Design review of an antibody Fv against a copper-translocating P-type ATPase

The starting design was an antibody Fv, made of heavy (HC) and light (LC) variable domains, modelled against part of a lead, cadmium, zinc and mercury transporting ATPase (copper-translocating P-type ATPase). All structures and effects on binding described here were computed, not measured.

Target: MTDQRPATTVKDPVCGMDVDPATAKHATEYQGQNDYFCSLMCRKAFEDNPGQYLGRQDAGPTASR

Starting design: VH: QITLKESGPTLVKPTQTLTLTCTFSGFSLSTDDYGVSWIRQPPGKALEWLASIDSADDKDNNPSLKSRLTVTKDTSKNQVVLTMTNMDPVDTATYYCARLGQEPGSGSFFAIWGQGTLVTVSS VL: DIQMTQSPSSLSTSVGDRVTITCRASQDVKHLLAWYQQKPGKAPKLLIYAASNLQSGVASRFSGSGSGTDFTFTISSLQPEDVATYFCQQALRYPVTFGQGTKLEIK

This is the structural model for those sequences.
């Protein structure tokens, strides 16, 4: 039986890994949106060039399962 | 001027615990948004990332070694300490501490390194 | 883990020659790749970050290109002080991984 939590994970916009915002160690705000990261290196990469990663961040179907 | 320097024993015996200290200057892990990492290089081999610690006391260990590694910091002394248990001859390497870059775009890469310390693990 | 494979493993060439070293990642690392120079007994020195950006204080004869899985490091005209081992490194995912290195010598 899989342990199901609410589907609250988001994608790290740099590496694409799932991150739980409630426990994420690394986060930043850009243009009024919070982004969460699996590592300091991903956060630094995003902060260095946010536009490079935002086009990959699919804002549409994150609610679909 | 930002500098880092590794210190600790240069010879340990198998099964012993290694403790290395990285002493740095020119930045602070209490107030600055940087991470310090430990990276090793066995003679003639590739560099291997071991562990990182940042100003928020967030720590990451290489999963292949995570049970053997502890990284801590002492922000009042500008030091980061690596402890590695159960040393084996394959752990013979030069151990470096390094910090991420400050220039735009360099924040995910190791721009500033200590000179390294060779640790030999031998009976 | 993301494996980084460099080619060639060693290279011997002449002062003034163009040097090309390649690095292949086992999966997409986007532009999150760096090149380091390491001389015997010294720590690595960052030369190129984010695939193509020259680190401050690094000579303009060094350059990098590529994205995804295939990356190239170039020295446009080899100088005697460029004798060293060169490594690539990906920064997309933990564990951070490095190439095995390319040893560059002068004939």
């Amino acid at each position: 039986m899989t342990d199901q939590r609410p589907a609250t994970t988001v994608k790290d916009p740099v590496c694409g890994m799932d991150v739980d915002p409630a426990t994420a160690k690394h986060a930043t705000e850009y243009q009024g949106q919070n982004d969460y990261f699996c590592s300091l290196m991903c956060r630094k990469a995003f902060e260095d060039n946010p536009g490079q990663y935002l086009g990959r961040q699919d804002a549409g179907p994150t609610a679909s399962r | 001027q930002i500098t880092l320097k590794e210190s600790g024993p240069t010879l340990v015996k198998p099964t012993q615990t290694l403790t290395l200290t990285c002493t740095f200057s020119g930045f602070s892990l209490s107030t600055d948004d940087y991470g310090v990492s430990w990276i090793r290089q066995p003679p003639g081999k590739a560099l291997e990332w071991l562990a990182s610690i940042d100003s928020a006391d967030d720590k990451d260990n290489n999963p292949s070694l995570k049970s053997r590694l502890t990284v801590t910091k002492d922000t009042s002394k500008n030091q980061v300490v690596l402890t590695m248990t159960n040393m084996d001859p394959v752990d013979t390497a030069t151990y470096y501490c390094a910090r991420l870059g400050q220039e735009p775009g360099s924040g995910s890469f190791f721009a500033i390194w200590g000179q390294g310390t060779l640790v030999t693990v031998s009976s | 883990d993301i494996q980084m494979t460099q080619s060639p493993s060693s290279l011997s060439t002449s002062v003034g020659d163009r040097v090309t070293i390649t690095c292949r990642a086992s999966q997409d690392v986007k532009h999150l790749l760096a090149w380091y120079q390491q001389k015997p007994g010294k720590a690595p020195k960052l030369l190129i970050y984010a695939a193509s950006n020259l680190q401050s204080g690094v000579a303009s004869r060094f350059s990098g290109s590529g994205s995804g899985t295939d990356f190239t490091f170039t020295i446009s005209s080899l100088q005697p002080e460029d004798v060293a081992t060169y490594f690539c490194q990906q920064a997309l995912r933990y564990p951070v991984t490095f190439g095995q290195g390319t040893k560059l010598e002068i004939k």

Numbering runs sequentially along each chain rather than by an antibody scheme, and binder residues are marked HC or LC.

The Fv sat around target M41, a helix residue against which HC L100, HC S108, HC F110, LC Y94 and LC V96 packed. HC D33 formed salt bridges with target R43 and K44, while the CDR-H3 backbone hydrogen-bonded to target D48. CDR-H2 reached target K25, CDR-L3 covered target V14, C15 and M17, and CDR-L1 met target A45, Q52 and R56. Each variant was made from, and compared with, the best design so far, called the working design.

Variant 1. HC Y34K put a lysine in place of a CDR-H1 tyrosine that had no consistent contact with the target. With this replacement, binding was predicted to be comparable, and it was not kept. The lysine could not be placed reliably, so its contacts remained unknown.

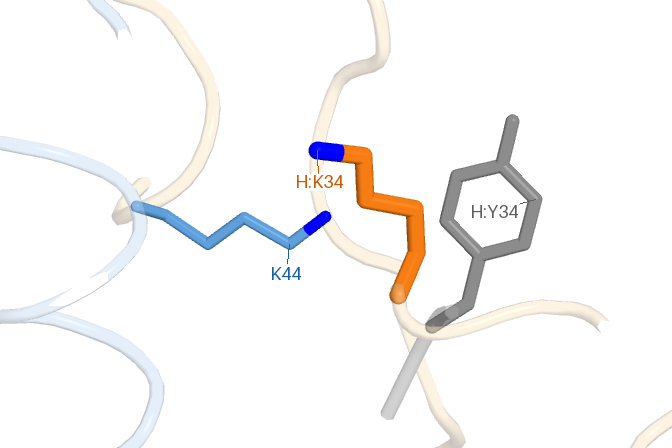
HC Y34K overlaid on the earlier pose near target K44, with the old side chain gray, the new one orange and the target blue. Dashes in these pictures mark polar contacts in a single prediction; a bond that most other predictions lack is treated as absent in the text.

Variant 2. HC D33W replaced the aspartate paired with target R43 and K44, and HC D54N changed a CDR-H2 aspartate that grazed target H26 and L40. The pair likely disfavored complex formation, as modelled, and was dropped. No dependable pose emerged, but removing two acids near a basic patch plausibly cost electrostatic attraction.

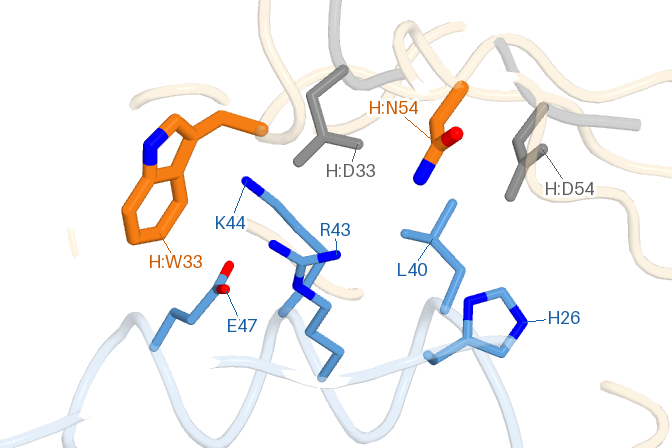
HC D33W and HC D54N with target H26, L40, R43, K44 and E47.

Variant 3. HC G105H added a side chain to a CDR-H3 glycine whose backbone hydrogen-bonded to target D48. Taken on its own, it appeared binding-neutral in the prediction and was not retained. The histidine lay against target N49 instead, perhaps trading one modest contact for another.

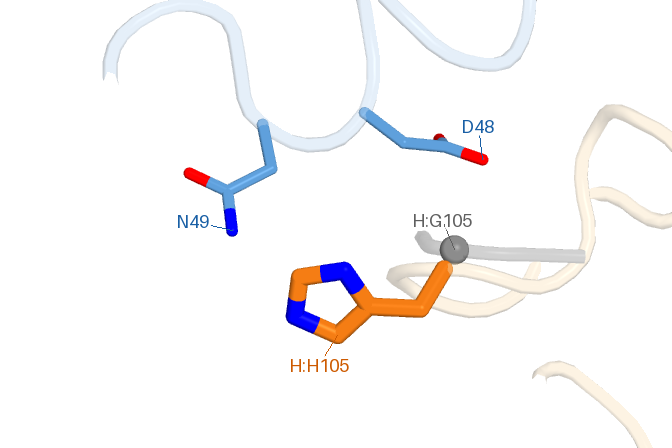
HC G105H with target D48 and N49.

Variant 4. HC D58T changed a CDR-H2 residue resting on target K25, and HC S108R changed a CDR-H3 serine that packed against target M41 and hydrogen-bonded to the backbone of M41 and A45. This binder was expected to bind less avidly than the working design and was set aside. Its geometry was uncertain, though a long, charged arginine may have fitted poorly so close to the helix.

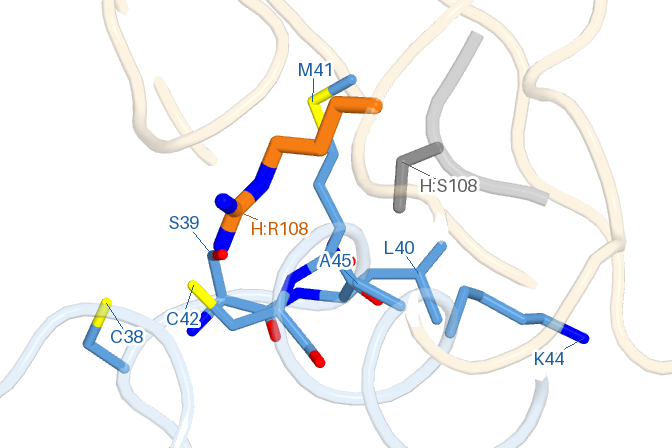
HC S108R overlaid on the earlier pose, with target residues including M41, K44 and A45.

Variant 5. HC G35A altered a CDR-H1 glycine that brushed target L40, and HC G107E altered a CDR-H3 glycine whose backbone bonded to target D48. With both made, predicted binding was comparable, and the working design stood. The alanine grazed target L40 and K44, while the glutamate packed against D48 despite their shared charge. HC D54 gained a salt bridge to target K44 as HC D33 lost its bridge to R43, so gains and losses may have cancelled.

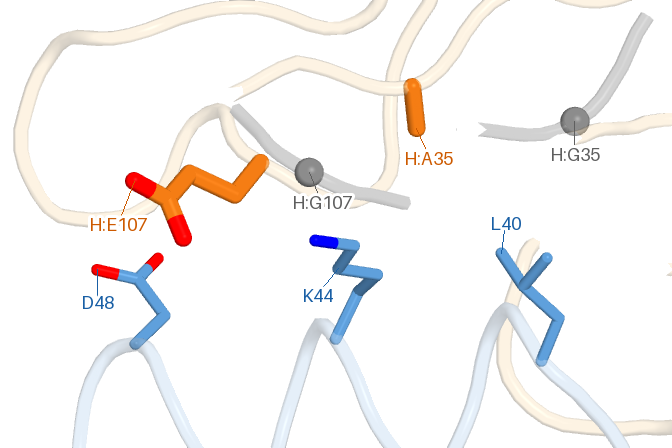
HC G107E and HC G35A with target L40, K44 and D48.

Variant 6. HC S108L removed the hydroxyl bonded to the backbone of target M41 and A45, and LC A91M lengthened a CDR-L3 residue that only just reached M41. In the prediction, these likely left complex formation unaffected, and neither was kept. The leucine packed against target A45 and the methionine against M41, so nonpolar contact may have made up for the lost hydrogen bonds.

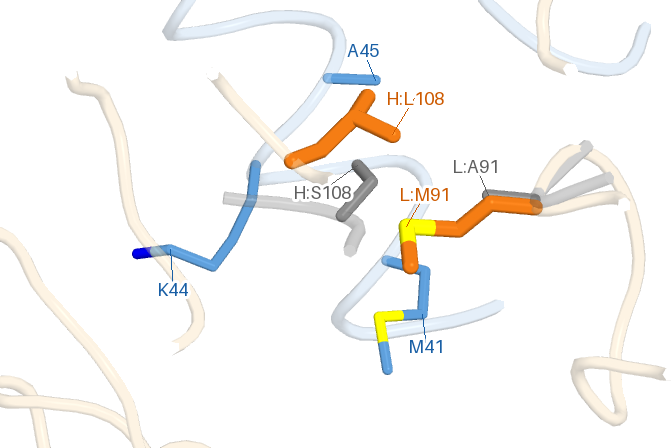
HC S108L and LC A91M with target M41, K44 and A45.

Variant 7. HC S106R changed a CDR-H3 serine at the edge of target D48, and LC R93M changed a CDR-L3 arginine that bonded to the target C15 backbone and lay against M17. Taken together, they appeared neutral for computed binding and were not carried forward. The pose was too uncertain to show whether methionine preserved the packing.

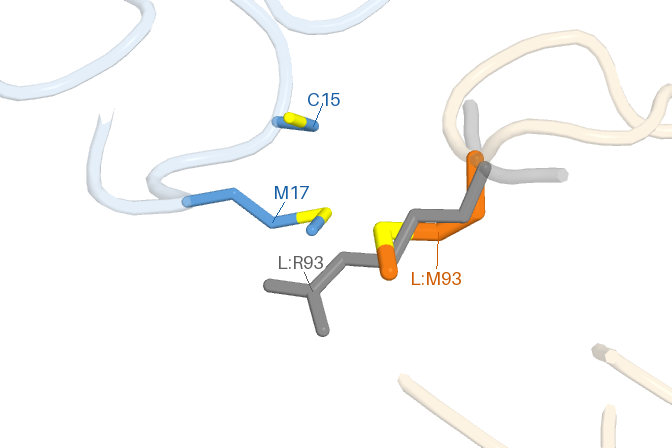
LC R93M with target C15 and M17.

Variant 8. HC G107S gave a small polar side chain to the glycine that held target D48 through its backbone. This binder was expected to bind more avidly than the working design, and took its place. The serine kept the backbone bond, added a side-chain hydrogen bond to target D48 and packed against K44, which probably explained the gain. Elsewhere, HC D54 gained a salt bridge to target K44 and HC D58 a hydrogen bond to target H26, while HC D33 lost its bridge to target R43.

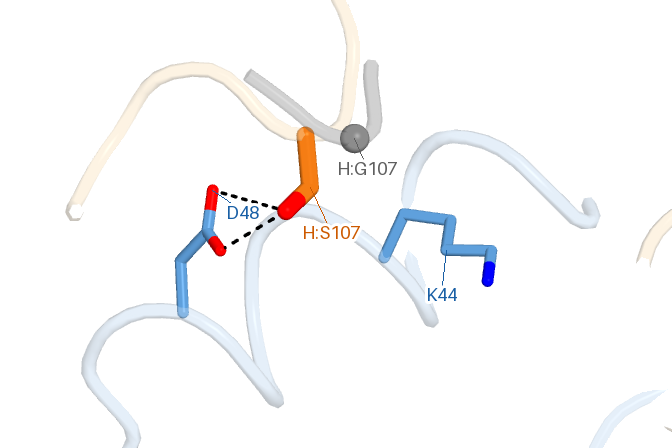
HC G107S with target K44 and D48.

Variant 9. HC D33Q neutralized the aspartate that bridged to target K44 near E47, and HC G35E enlarged a glycine by then without stable contact. With these replacements, binding was predicted to be poorer, and both were discarded. No reliable structure resulted, leaving a lost salt bridge or crowding by the glutamate as possible causes.

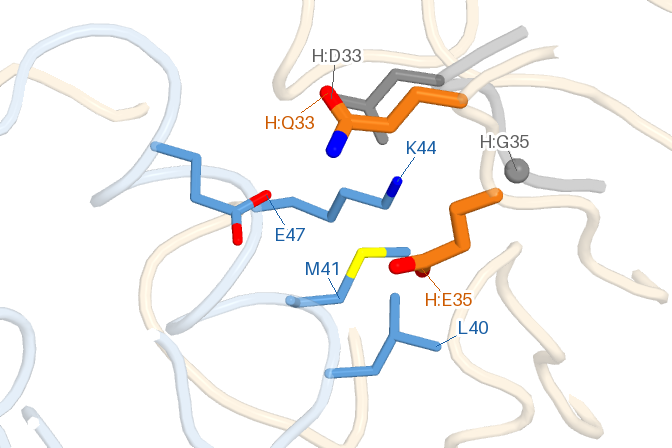
HC D33Q and HC G35E overlaid on the earlier pose, with target L40, M41, K44 and E47.

Variant 10. In CDR-H2, HC S52G removed a side chain that skimmed target L40 and M41, and HC D54R reversed the charge of a residue that packed against target L40 and K44 and bridged to R43 and K44. The pair likely disfavored the modelled complex and was not kept. The glycine made no lasting contact, and the arginine still touched target L40 but sat near R43. HC D58 also lost a bridge to target R43, suggesting a poorer charge match across this patch.

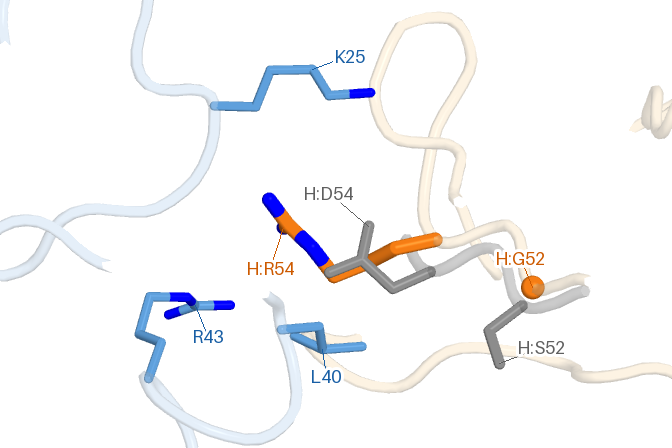
HC D54R and HC S52G with target K25, L40 and R43, the old binder overlaid on the new pose.

Variant 11. HC S107Y and HC S108F put aromatic rings in place of two serines, the first engaging target K44 and D48, the second M41. This binder was expected to bind less avidly than the working design, which stood. The rings could not be located with confidence, but they were probably too bulky for a loop lying against the helix.

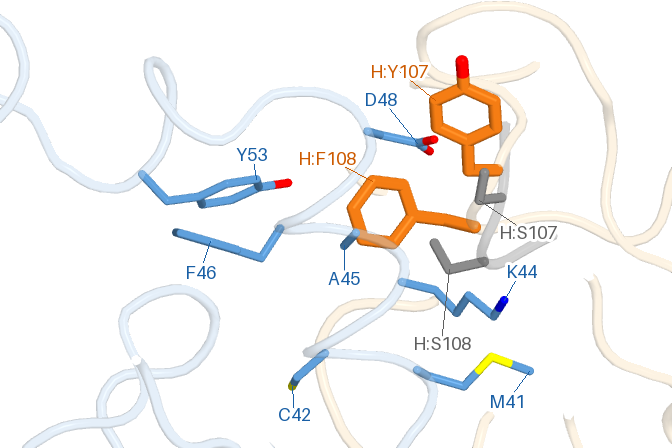
HC S107Y and HC S108F overlaid on the earlier pose, with target residues including M41, K44, A45 and D48.

Variant 12. HC D58I replaced an aspartate that bonded to target H26, touched L40 and bridged to R43, while HC G105N replaced a glycine with a backbone bond to target D48. With both made, binding was computed to be comparable, and neither was adopted. The isoleucine rested on target K25 and H26, and the asparagine only brushed D48 and N49. HC D33 regained its bridge to target R43 as HC D54 lost its bridge to K44, possibly an even exchange.

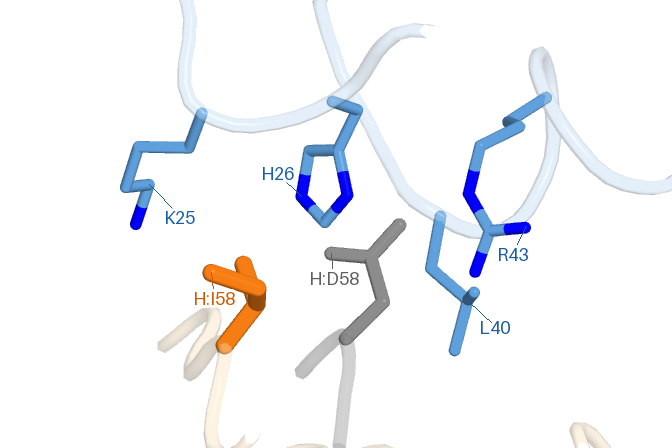
HC D58I with target K25, H26, L40 and R43.

Variant 13. HC D54N removed a charge paired with target R43 and K44, and HC S107G removed the side chain touching target K44 and D48. By prediction, they likely disfavored complex formation, and they were dropped. The asparagine only grazed target H26, L40 and R43, and the glycine kept just its backbone bond to D48. Undoing variant 8 could have accounted for the decline, so the asparagine's share was unclear.

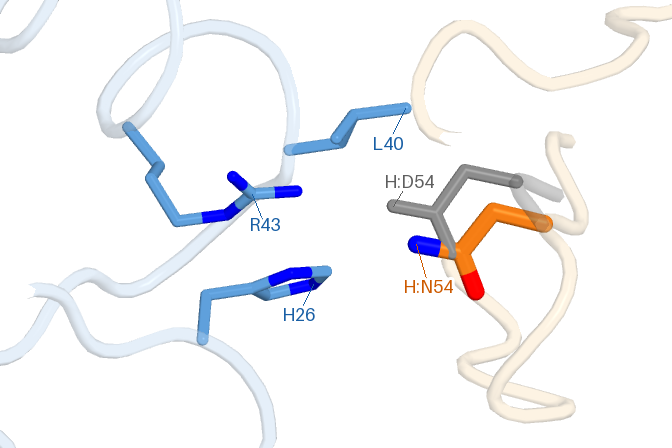
HC D54N with target H26, L40 and R43, the old binder overlaid on the new pose.

Variant 14. HC E103Y changed a CDR-H3 glutamate in marginal contact with target D48. Taken on its own, it appeared to disfavor predicted binding and was not kept. No trustworthy pose was obtained, and the glutamate's contacts did not explain the result.

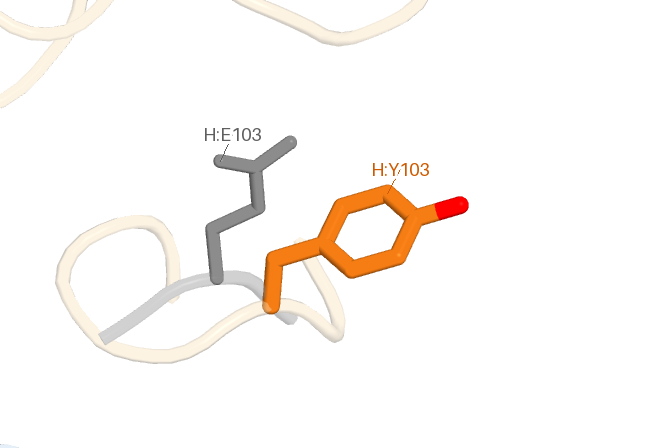
HC E103Y, with no target residue near enough to draw.

Variant 15. HC D60Q changed a CDR-H2 aspartate that bonded to target H26 and the L40 backbone and packed against S39, while LC H31N changed a CDR-L1 histidine by then only grazing target Q52. This binder was expected to bind far more avidly, and it became the working design. The glutamine hydrogen-bonded to the target C38 backbone and the asparagine to Q52. HC D33 recovered its bridge to target R43, while HC D54 exchanged its salt bridges for a hydrogen bond to target H26. The two amides may have offered better hydrogen-bond geometry, but neither was tested alone.

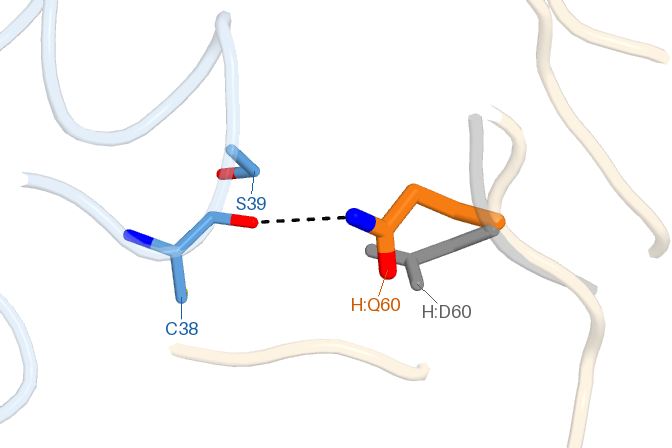
HC D60Q with target C38 and S39, the old binder overlaid on the new pose.

Variant 16. HC V36I and LC V29I slightly enlarged valines in CDR-H1 and CDR-L1, neither in regular contact with the target. With both made, binding was predicted to be better, and they joined the working design. The isoleucines made no regular contact either, so the interface offered no explanation. Fuller packing beneath the loops was one possibility.

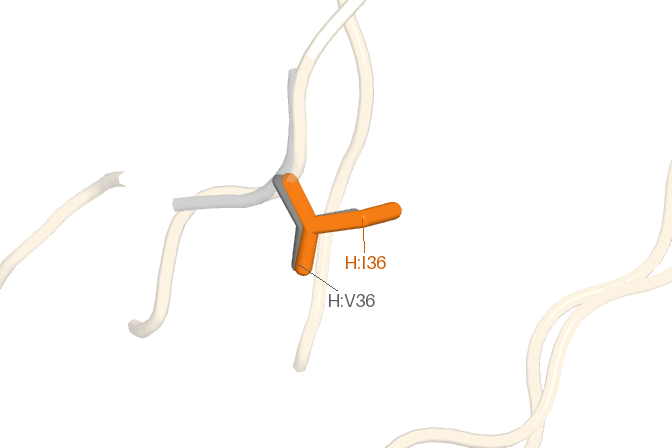
HC V36I, with no target residue within drawing distance.

Variant 17. LC A91M extended the alanine just reaching target M41, and LC R93W replaced the arginine that held the target C15 backbone and lay against M17. The pair likely disfavored complex formation in the model and was left out. The methionine packed against target M41, but the tryptophan merely skimmed C15, M17 and M41, and HC S108 lost its packing against target M41. Since LC A91M had been tolerated in variant 6, the tryptophan was the likelier cause, although the backgrounds differed.

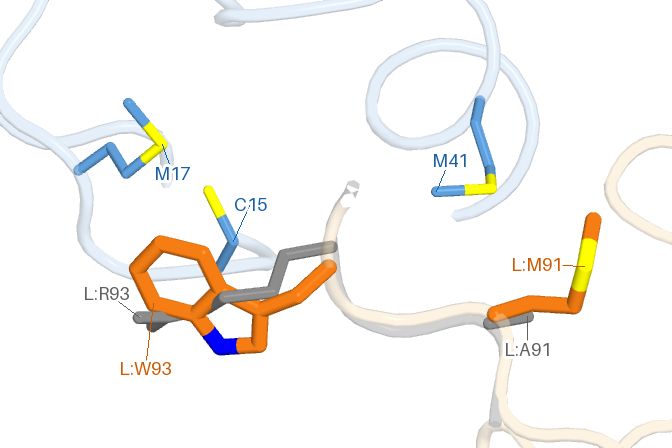
LC R93W and LC A91M with target C15, M17 and M41.

Variant 18. HC Q60D and HC S107G restored two starting residues, replacing the glutamine bonded to the target C38 backbone and the serine engaging K44 and D48. Taken together, they appeared to disfavor computed binding, and the working design stood. The aspartate found no stable partner and the glycine only brushed target K44. HC S106 also lost its backbone bond to target D48, so missing hydrogen bonds were a plausible cause.

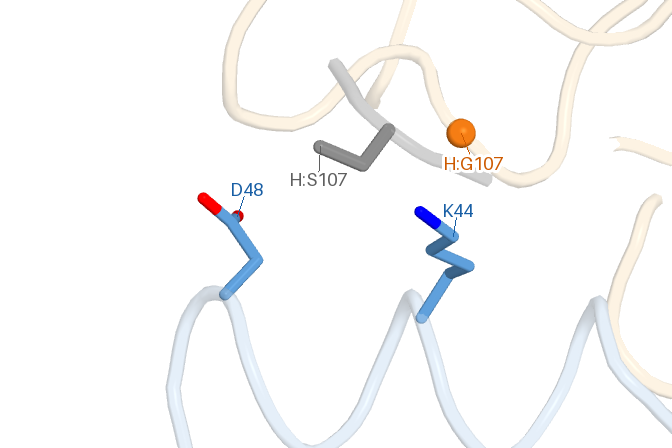
HC S107G with target K44 and D48.

The best design overall was variant 16, carrying HC V36I, HC D60Q, HC G107S, LC V29I and LC H31N. It was predicted to bind far better than the start, with moderate confidence in its modelled interface.

Final design: VH: QITLKESGPTLVKPTQTLTLTCTFSGFSLSTDDYGISWIRQPPGKALEWLASIDSADDKQNNPSLKSRLTVTKDTSKNQVVLTMTNMDPVDTATYYCARLGQEPGSSSFFAIWGQGTLVTVSS VL: DIQMTQSPSSLSTSVGDRVTITCRASQDIKNLLAWYQQKPGKAPKLLIYAASNLQSGVASRFSGSGSGTDFTFTISSLQPEDVATYFCQQALRYPVTFGQGTKLEIK

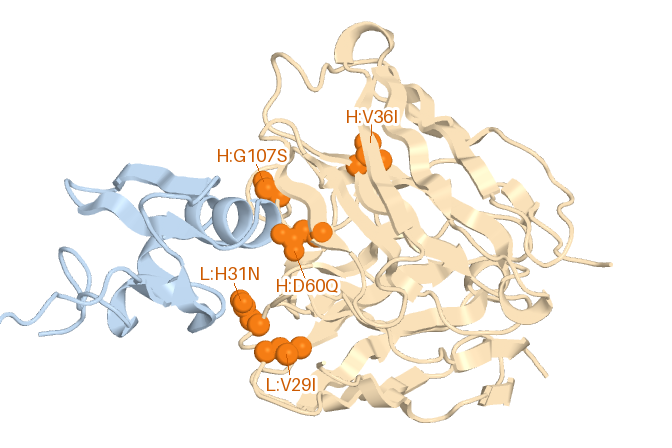
The final complex, with the target pale blue, the binder pale orange and side chains that differ from the start as orange spheres.

The predictions favored a binder that covered target L40 and M41 with largely nonpolar side chains, here HC L100, LC Y94 and LC V96, and surrounded them with hydrogen bonds. The clearest single preference was serine at HC 107, facing target K44 and D48, where glutamate in a paired change brought no gain. Amides at HC 60 and LC 31, reaching the target C38 backbone and Q52, were strongly favored as a pair. Isoleucines at HC 36 and LC 29 also helped together, without steady target contact.

The predictions further favored keeping aspartates at HC 33 and HC 54 near basic target R43 and K44, although neither was changed alone. LC L92 and LC R93 covered target V14, C15 and M17, and a variant with methionine at LC 93 was tolerated where one with tryptophan was not. Other choices to avoid were tyrosine at HC 103 and, on the evidence of paired replacements, arginine at HC 54 or HC 108 and aromatic rings together at HC 107 and HC 108.